# Substitutions in a minibinder against PhnB

The target was the bacterial PhnB protein.

Target sequence: MTTSKPIPKGEHGITPYLIIKGADTAIQFYTRVFGAKEIGRLLMPGGVIGHAEMQIGDAKFMLAEENVEWCNTSPVTLGGTPVTIALYVDDVDATYQLALDSGATGTMPVKDEFYGLRVGVFLDPFGHKWHIMSHIEDVSFDEMQKRCDAMFA

Starting binder sequence: MREPTFREKNQAYLRALREDVPDMEEASADNPADGAPEAARSLLDQIEAILREPDGDSRAARRRKGDLMQQYMMVYFDFYRRAGIKRRQ

The two are predicted to dock like this:
Amino acid sequence: MTTSKPIPKGEHGITPYLIIKGADTAIQFYTRVFGAKEIGRLLMPGGVIGHAEMQIGDAKFMLAEENVEWCNTSPVTLGGTPVTIALYVDDVDATYQLALDSGATGTMPVKDEFYGLRVGVFLDPFGHKWHIMSHIEDVSFDEMQKRCDAMFA
Amino acid sequence: MREPTFREKNQAYLRALREDVPDMEEASADNPADGAPEAARSLLDQIEAILREPDGDSRAARRRKGDLMQQYMMVYFDFYRRAGIKRRQ
């Protein structure tokens, strides 16, 4: 009996697909800063990355070189992005500093948030936004609400 | 000396992708239930049909082609990754 699986083994319900101006350089940045592993790439003529897949821990994301003729446009060309990608990392301070040293722009410095995470936010050199975080404390929903109320009192 | 335009590069790439479809069909000959070769061919057929439309160069048409190409790339990549054919060499 053949078992049908709408979500293949090793895949998840959501996988980001990033359009990037300078995709080869971006793969190097994600490898250096996040320890991402390149699963593979498909090249177009001239060595242009037509499709690539990256793995960070148990999470996967995809990317491709910008192609304005076919309306696959990067944040740099668009002048921004409405999406922030949240990523758990082992050491937020080290990752954040390595991102800055690798050309990222910090938009929120690393700090402990009231909801039990240590968080930093940066814009990578290709215009994609990353909200990196690590768990520091289990905070119940009731305690979270209490802390939130105290902040706005 | 003249550099090809993005359009010329993309058209050359599309022609090259068409030549790969017979290779996919051959690689899946022992698994006829695998629908990836037919999906790849259908996606390329749809892209080429858009190119023949009177408004095939409109912004809307270019977006449709981009979406179809992205789908093709995912089908193609997944097929060869799970089949292990090109990655084993």
């Amino acid at each position: 009996m053949t078992t049908s699986k709408p979500i293949p083994k090793g895949e998840h319900g959501i996988t980001p697909y990033l359009i990037i101006k300078g995709a080869d350089t971006a793969i190097q940045f994600y490898t250096r800063v996040f320890g991402a592993k390149e699963i593979g790439r498909l090249l177009m003529p001239g060595g242009v990355i037509g499709h690539a897949e990256m793995q960070i821990g148990d999470a996967k994301f995809m990317l491709a070189e910008e192609n304005v003729e076919w309306c696959n446009t990067s944040p740099v060309t668009l002048g921004g992005t409405p999406v922030t990608i949240a990523l758990y990392v082992d050491d937020v301070d080290a990752t954040y500093q390595l991102a800055l040293d690798s050309g990222a722009t910090g938009t929120m410095p690393v700090k402990d948030e009231f909801y039990g995470l240590r968080v930093g936010v940066f814009l990578d050199p290709f215009g994609h936004k990353w909200h990196i975080m690590s768990h520091i404390e289990d905070v119940s929903f009731d305690e979270m609400q209490k802390r939130c109320d105290a902040m706005f009192a | 000396m003249r550099e090809p335009t993005f359009r010329e590069k993309n058209q050359a790439y599309l022609r090259a992708l068409r030549e790969d479809v017979p290779d996919m069909e051959e690689a899946s000959a022992d698994n006829p239930a695998d629908g990836a070769p037919e999906a790849a061919r259908s996606l390329l057929d749809q892209i080429e049909a858009i190119l023949r439309e009177p408004d095939g160069d409109s912004r809307a048409a270019r977006r449709r082609k981009g979406d179809l190409m992205q789908q093709y790339m995912m089908v193609y990549f997944d097929f060869y990754r799970r089949a292990g054919i090109k990655r084993r060499q």

The structures and binding effects described here, however plausible, were all computed rather than measured.

## 1. Y13F and R62I

In the starting binder, Tyr13 of helix 1 lay against target Leu43, Met44 and Pro45, while Arg62 of helix 3 contacted target Glu69 and hydrogen-bonded to its backbone. The candidate carrying Y13F and R62I ranked worse than the start and was dropped. It could not be placed reliably on the target, so contacts did not explain the result.

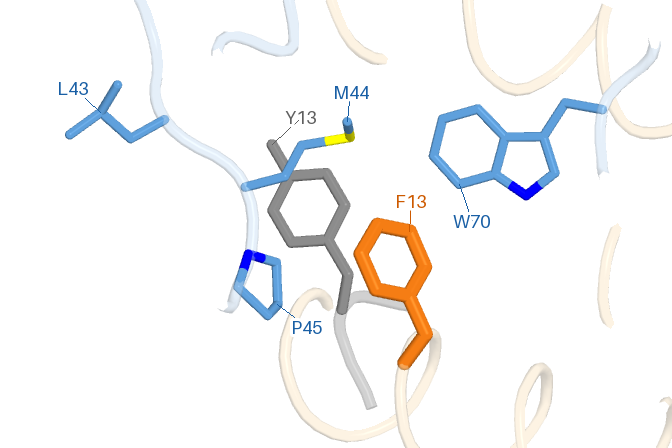
Y13F is shown with the old side chain in gray, the new one in orange, and target Leu43, Met44, Pro45 and Trp70 in blue. The close-ups each come from a single predicted structure, whose polar contacts are dashed; only those that persist from model to model count as bonds in the text.

## 2. R62Y and M73L

R62Y replaced the arginine beside target Glu69, and M73L replaced a helix 3 methionine touching target His51. The pair was predicted to weaken binding greatly, and the starting design was retained. No dependable complex emerged. Losing either the positive charge or methionine's flexibility could have been responsible.

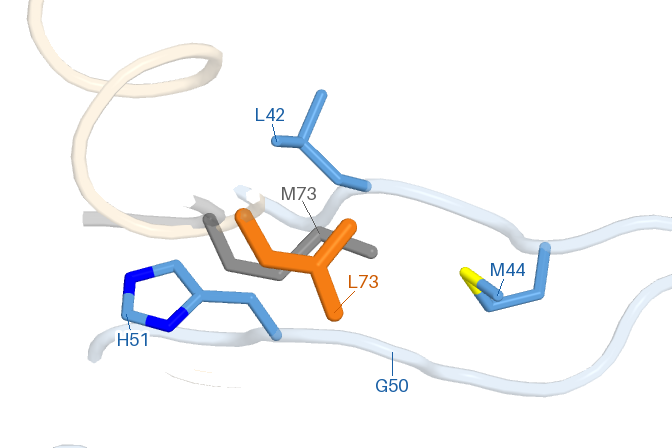
M73L is shown with target Leu42, Met44, Gly50 and His51.

## 3. Y13R and R87V

Y13R removed the ring lying on target Leu43, Met44 and Pro45, and R87V changed a loop residue that grazed target Leu42. The candidate ranked about level with the start and was not kept. Binder Arg13 touched only target Met44, while Val87 settled against target Leu42 and binder Asn10 gained a hydrogen bond to target Trp70. Gains and losses may have cancelled.

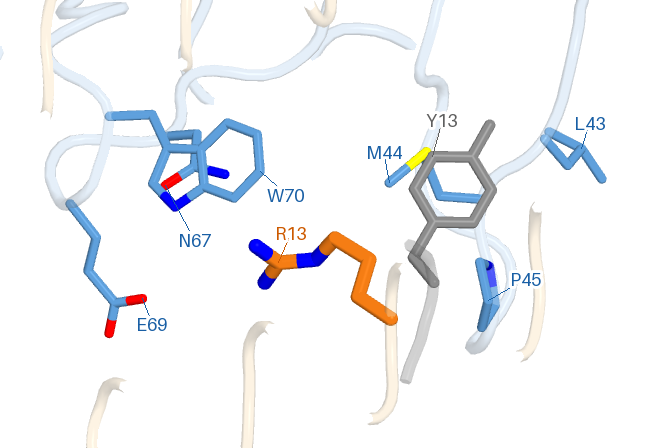
Y13R is shown with target Leu43, Met44, Pro45 and Trp70.

## 4. R62P and M74N

Both substitutions fell in helix 3, where Arg62 met target Glu69 and Met74 rested on target Tyr17 and Met62. This candidate ranked far lower than the start and was discarded. Its binding geometry was uncertain. Proline may have disturbed the helix, and a short, polar asparagine may have suited the hydrophobic site poorly.

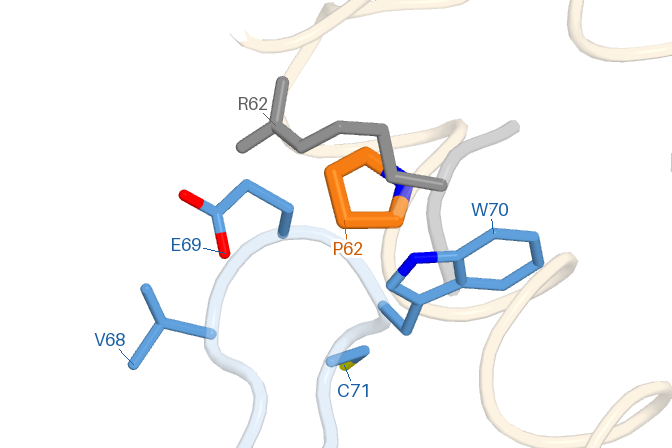
R62P is shown with target Val68, Glu69, Trp70 and Cys71.

## 5. R63P and F77L

R63P altered a helix 3 residue touching target Cys71. F77L removed a ring that spanned Gly40, Leu42, His51 and Glu53 on the target's strands. Predicted to bind far worse than the start, the candidate was set aside. No reliable arrangement was found, but a proline within the helix and reduced coverage of the strands were both plausible causes.

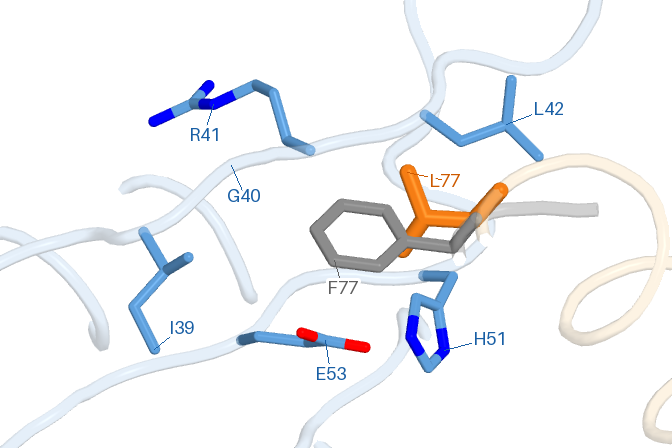
F77L is shown with target Gly40, Leu42, His51 and Glu53.

## 6. G66F and R81I

In helix 3, Gly66 made marginal contact with target Trp70 and Asn72, and Arg81 formed a salt bridge with target Glu11 while lying near the like charge of target Lys60. With G66F and R81I, the design ranked far worse, leaving the start in place. The complex could not be modelled with confidence. A phenyl ring may have been too large for the space around glycine, although its effect was not isolated.

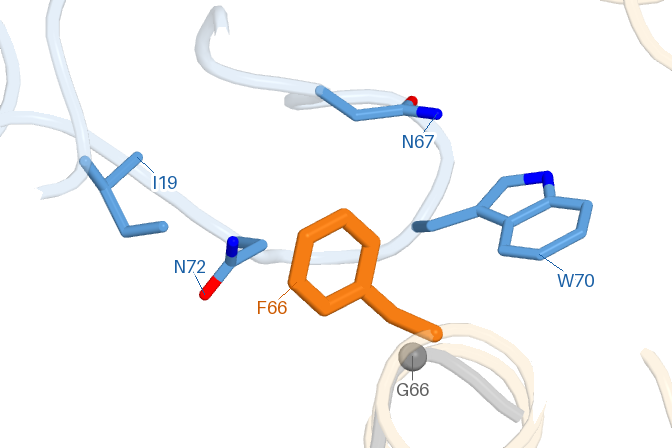
G66F is shown with target Ile19, Asn67, Trp70 and Asn72.

## 7. N10M and Y13L

N10M replaced a helix 1 asparagine that hydrogen-bonded to target Asn67 and touched target Trp70. Y13L replaced the tyrosine on target Leu43, Met44 and Pro45. Predicted binding was essentially unchanged from the start, and neither was adopted. Both new side chains contacted target Trp70, and Leu13 also reached target Met44 and Pro45. This nonpolar packing may have offset lost polar interactions, including the hydrogen bond from binder Arg62 and the salt bridge from binder Arg81.

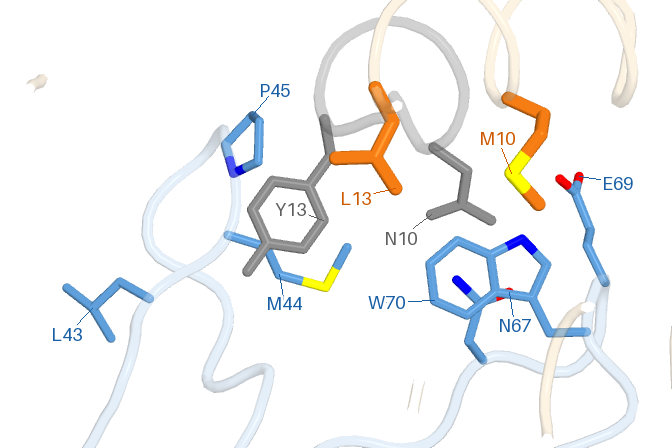
Y13L and N10M are shown with target Leu43, Met44, Pro45, Asn67 and Trp70.

## 8. K65I

K65I exchanged a helix 3 lysine that only brushed target Trp70. The candidate ranked far better than the start and became the best design so far.

Ile65 packed against target Trp70, which also gained a contact with binder Phe6 and a hydrogen bond from binder Asn10. Target Glu69 formed a salt bridge with binder Lys9 and no longer lay near the like charge of binder Asp57, although its backbone lost the hydrogen bond from binder Arg62. The gain belonged to this single substitution, probably because a branched, nonpolar side chain helped helices 1 and 3 enclose the indole ring.

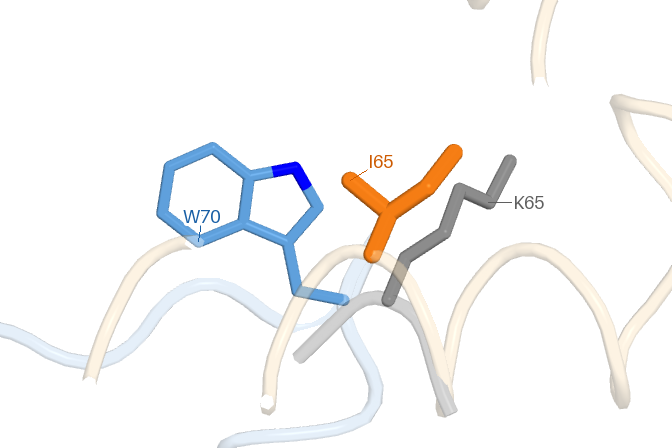
K65I is shown with target Trp70.

## 9. R62F and Q70N

In the K65I design, binder Arg62 still touched target Glu69, and Gln70 of helix 3 lay against target Tyr17. Adding R62F and Q70N was predicted to weaken binding sharply, so neither was kept. As with every earlier replacement of Arg62, the binder had no well-defined placement. This suggested that arginine suited the acidic target loop, though another substitution always accompanied its removal.

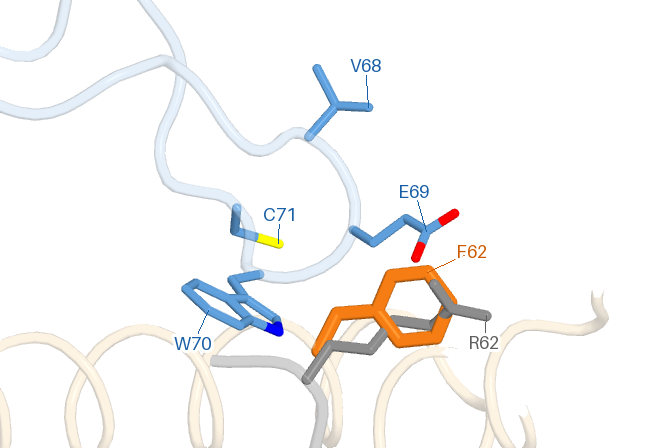
R62F is shown with target Val68, Glu69, Trp70 and Cys71.

## 10. Y13I and Q89R

Y13I replaced a tyrosine that now contacted target Met44, Pro45 and Trp70, and Q89R changed the binder's last residue, which skimmed target Leu43. The candidate ranked higher than the best design so far, and both substitutions were carried forward with K65I. Ile13 contacted only target Pro45, and Arg89 had no consistent partner. These contacts did not explain the improvement, and neither substitution could be credited alone.

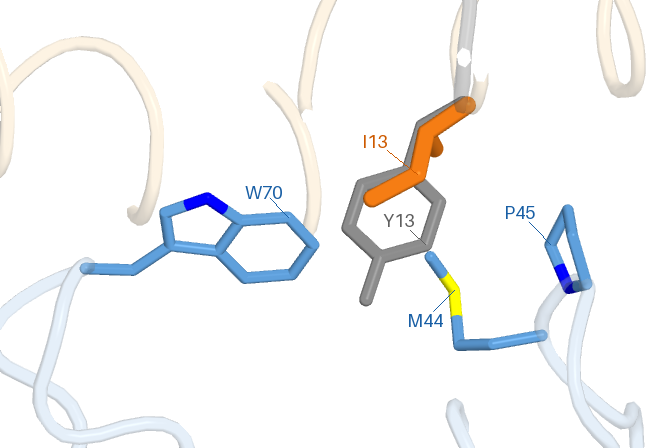
Y13I is shown with target Met44, Pro45 and Trp70.

## 11. K9S and N10F

These substitutions changed neighbors in helix 1: Lys9, which formed the salt bridge with target Glu69, and Asn10, which hydrogen-bonded to target Trp70. The candidate ranked far lower than the best design so far and was dropped.

Ser9 made no lasting contact. Phe10 lay against target Trp70, but binder Phe6, Ile65 and Met69 all lost their packing on that ring. New contacts, including a salt bridge from binder Arg62 to target Glu69, did not compensate. The bulky phenylalanine may have disrupted the tryptophan's enclosure, and losing the lysine may have added to the cost.

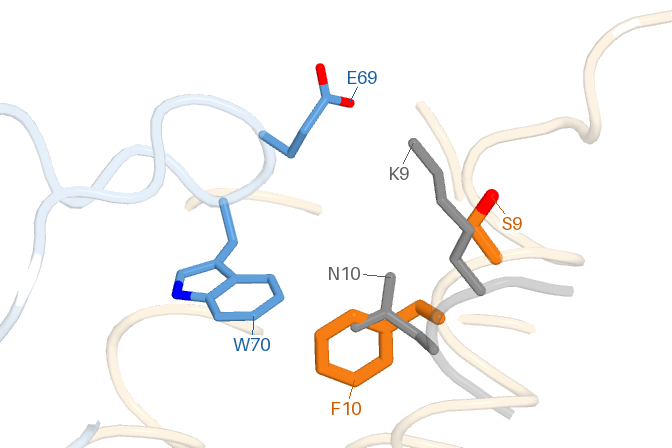
N10F and K9S are shown with target Glu69 and Trp70.

## 12. Y76A and R87P

Y76A shortened a helix 3 residue resting on target Leu42, and R87P replaced a loop arginine that had no persistent target contact. Together they were predicted to strengthen binding, and both joined the best design so far.

Ala76 scarcely reached target Leu42, but binder Pro87 and Tyr80 now packed against it. Binder Arg81 and Arg89 gained contacts with target Ile39 and Pro45, respectively, while binder Met73 lost target His51 and binder Phe77 lost target Ile39. Proline may have stiffened the tail while alanine made room for repacking, but their contributions were not separated.

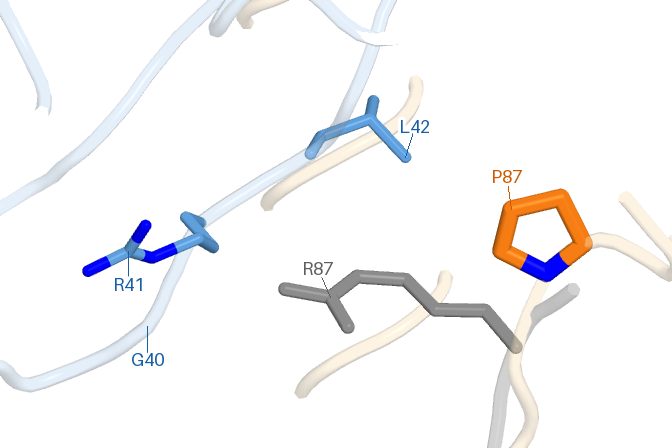
R87P is shown with target Gly40, Arg41 and Leu42.

## 13. I13V and Q70Y

I13V trimmed a side chain by then only lightly touching target Met44, Pro45 and Trp70, and Q70Y enlarged the residue against target Tyr17. The candidate ranked worse than the best design so far and was not retained. Val13 contacted target Pro45, and Tyr70 stayed on target Tyr17. Such similar contacts offered no clear reason for the decline.

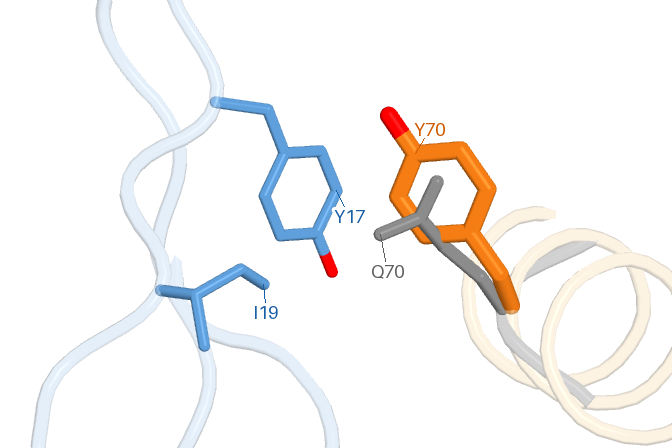
Q70Y is shown with target Tyr17 and Ile19.

## 14. R59L and R81L

Leucine replaced Arg59 and Arg81 of helix 3, which touched target Cys71 and Ile39, respectively. The ranking hardly moved, and the best design so far kept both arginines. Leu59 only grazed target Cys71, whereas Leu81 preserved the contact with target Ile39. Neither positive charge appeared essential in this background.

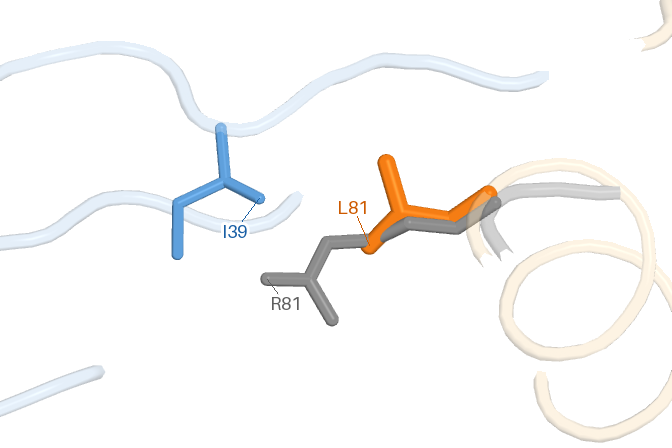
R81L is shown with target Ile39.

## 15. N10T and A16E

In helix 1, N10T changed the hydrogen-bond partner of target Trp70, and A16E changed an alanine against target Pro45. The candidate was predicted to bind about as well as the best design so far and was not adopted. Thr10 kept the hydrogen bond and packed against the tryptophan, Glu16 stayed on the proline, and binder Arg62 gained a salt bridge with target Glu69. Being small and polar, threonine could probably fill asparagine's role.

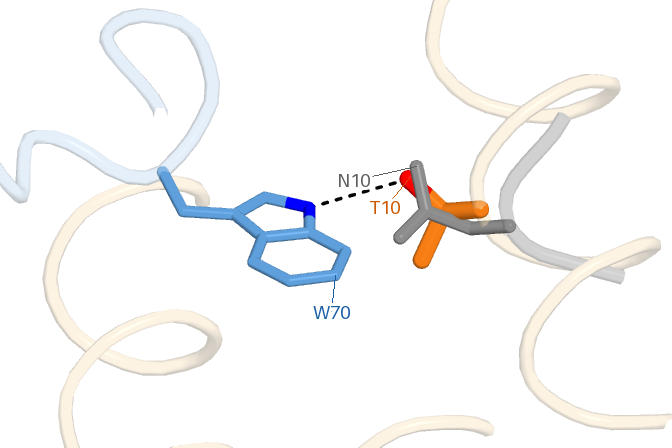
N10T is shown with target Trp70.

## 16. G66A and M74Y

G66A added a methyl group where the binder lightly touched target Trp70 and Asn72. M74Y replaced the methionine lying against target Tyr17, His51 and Met62. The candidate ranked lower than the best design so far and was discarded.

Ala66 packed against both target neighbors, while Tyr74 kept target His51 and Met62 but lost Tyr17. Binder Arg62 engaged the target's Glu69–Cys71 loop more extensively, but binder Arg63 and Arg81 lost target Cys71 and Ile39, respectively. Added bulk at either position may have shifted helix 3.

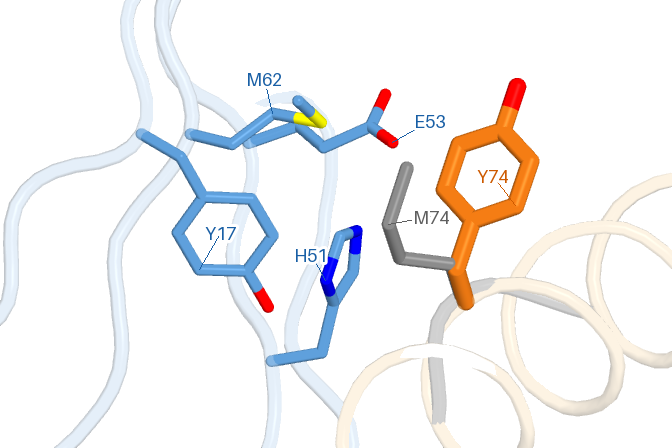
M74Y is shown with target Tyr17, His51, Glu53 and Met62.

## Final design

Candidate 12 was the best overall. It carried Y13I, K65I, Y76A, R87P and Q89R, ranked far better than the start, and had a confidently predicted interface.

Final binder sequence: MREPTFREKNQAILRALREDVPDMEEASADNPADGAPEAARSLLDQIEAILREPDGDSRAARRRIGDLMQQYMMVAFDFYRRAGIKPRR

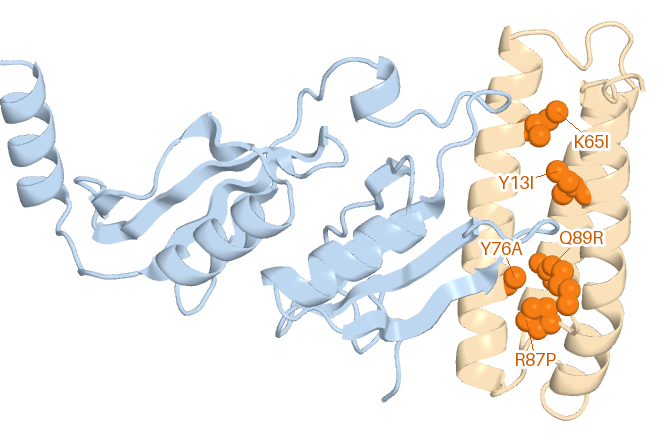
The final complex is shown with the target in pale blue, the binder in pale orange, and side chains that differ from the start as orange spheres.

## What PhnB wants from a binder

The predictions favored enclosing target Trp70 with nonpolar binder residues Phe6, Ile65 and Met69, with the clearest evidence for Ile65. A small hydrogen-bonding residue, asparagine or threonine, suited binder position 10, although methionine was tolerated alongside Y13L in the starting design. Binder Lys9 and Arg62 supplied positive charge beside target Glu69.

On the target's strands, the favored design placed binder Gln70 against Tyr17, flexible Met74 against Tyr17, His51 and Met62, and aromatic Phe77 across Gly40–Leu42, His51 and Glu53. Binder Met73, Tyr80 and Pro87 covered target Leu42, with a small residue at binder position 76. Binder Ala16, Leu17 and Arg89 met target Pro45, and Arg89 also hydrogen-bonded to the backbone of target Leu43. Binder positions 13, 16, 59 and 81 accepted some variation.

The predictions disfavored candidates with proline in helix 3, added bulk at binder Gly66, phenylalanine at position 10 together with loss of Lys9, or the tested replacements of binder Arg62, Gln70, Met73, Met74 and Phe77. All of these cautions came from paired substitutions, so the cost of each individual change remained uncertain.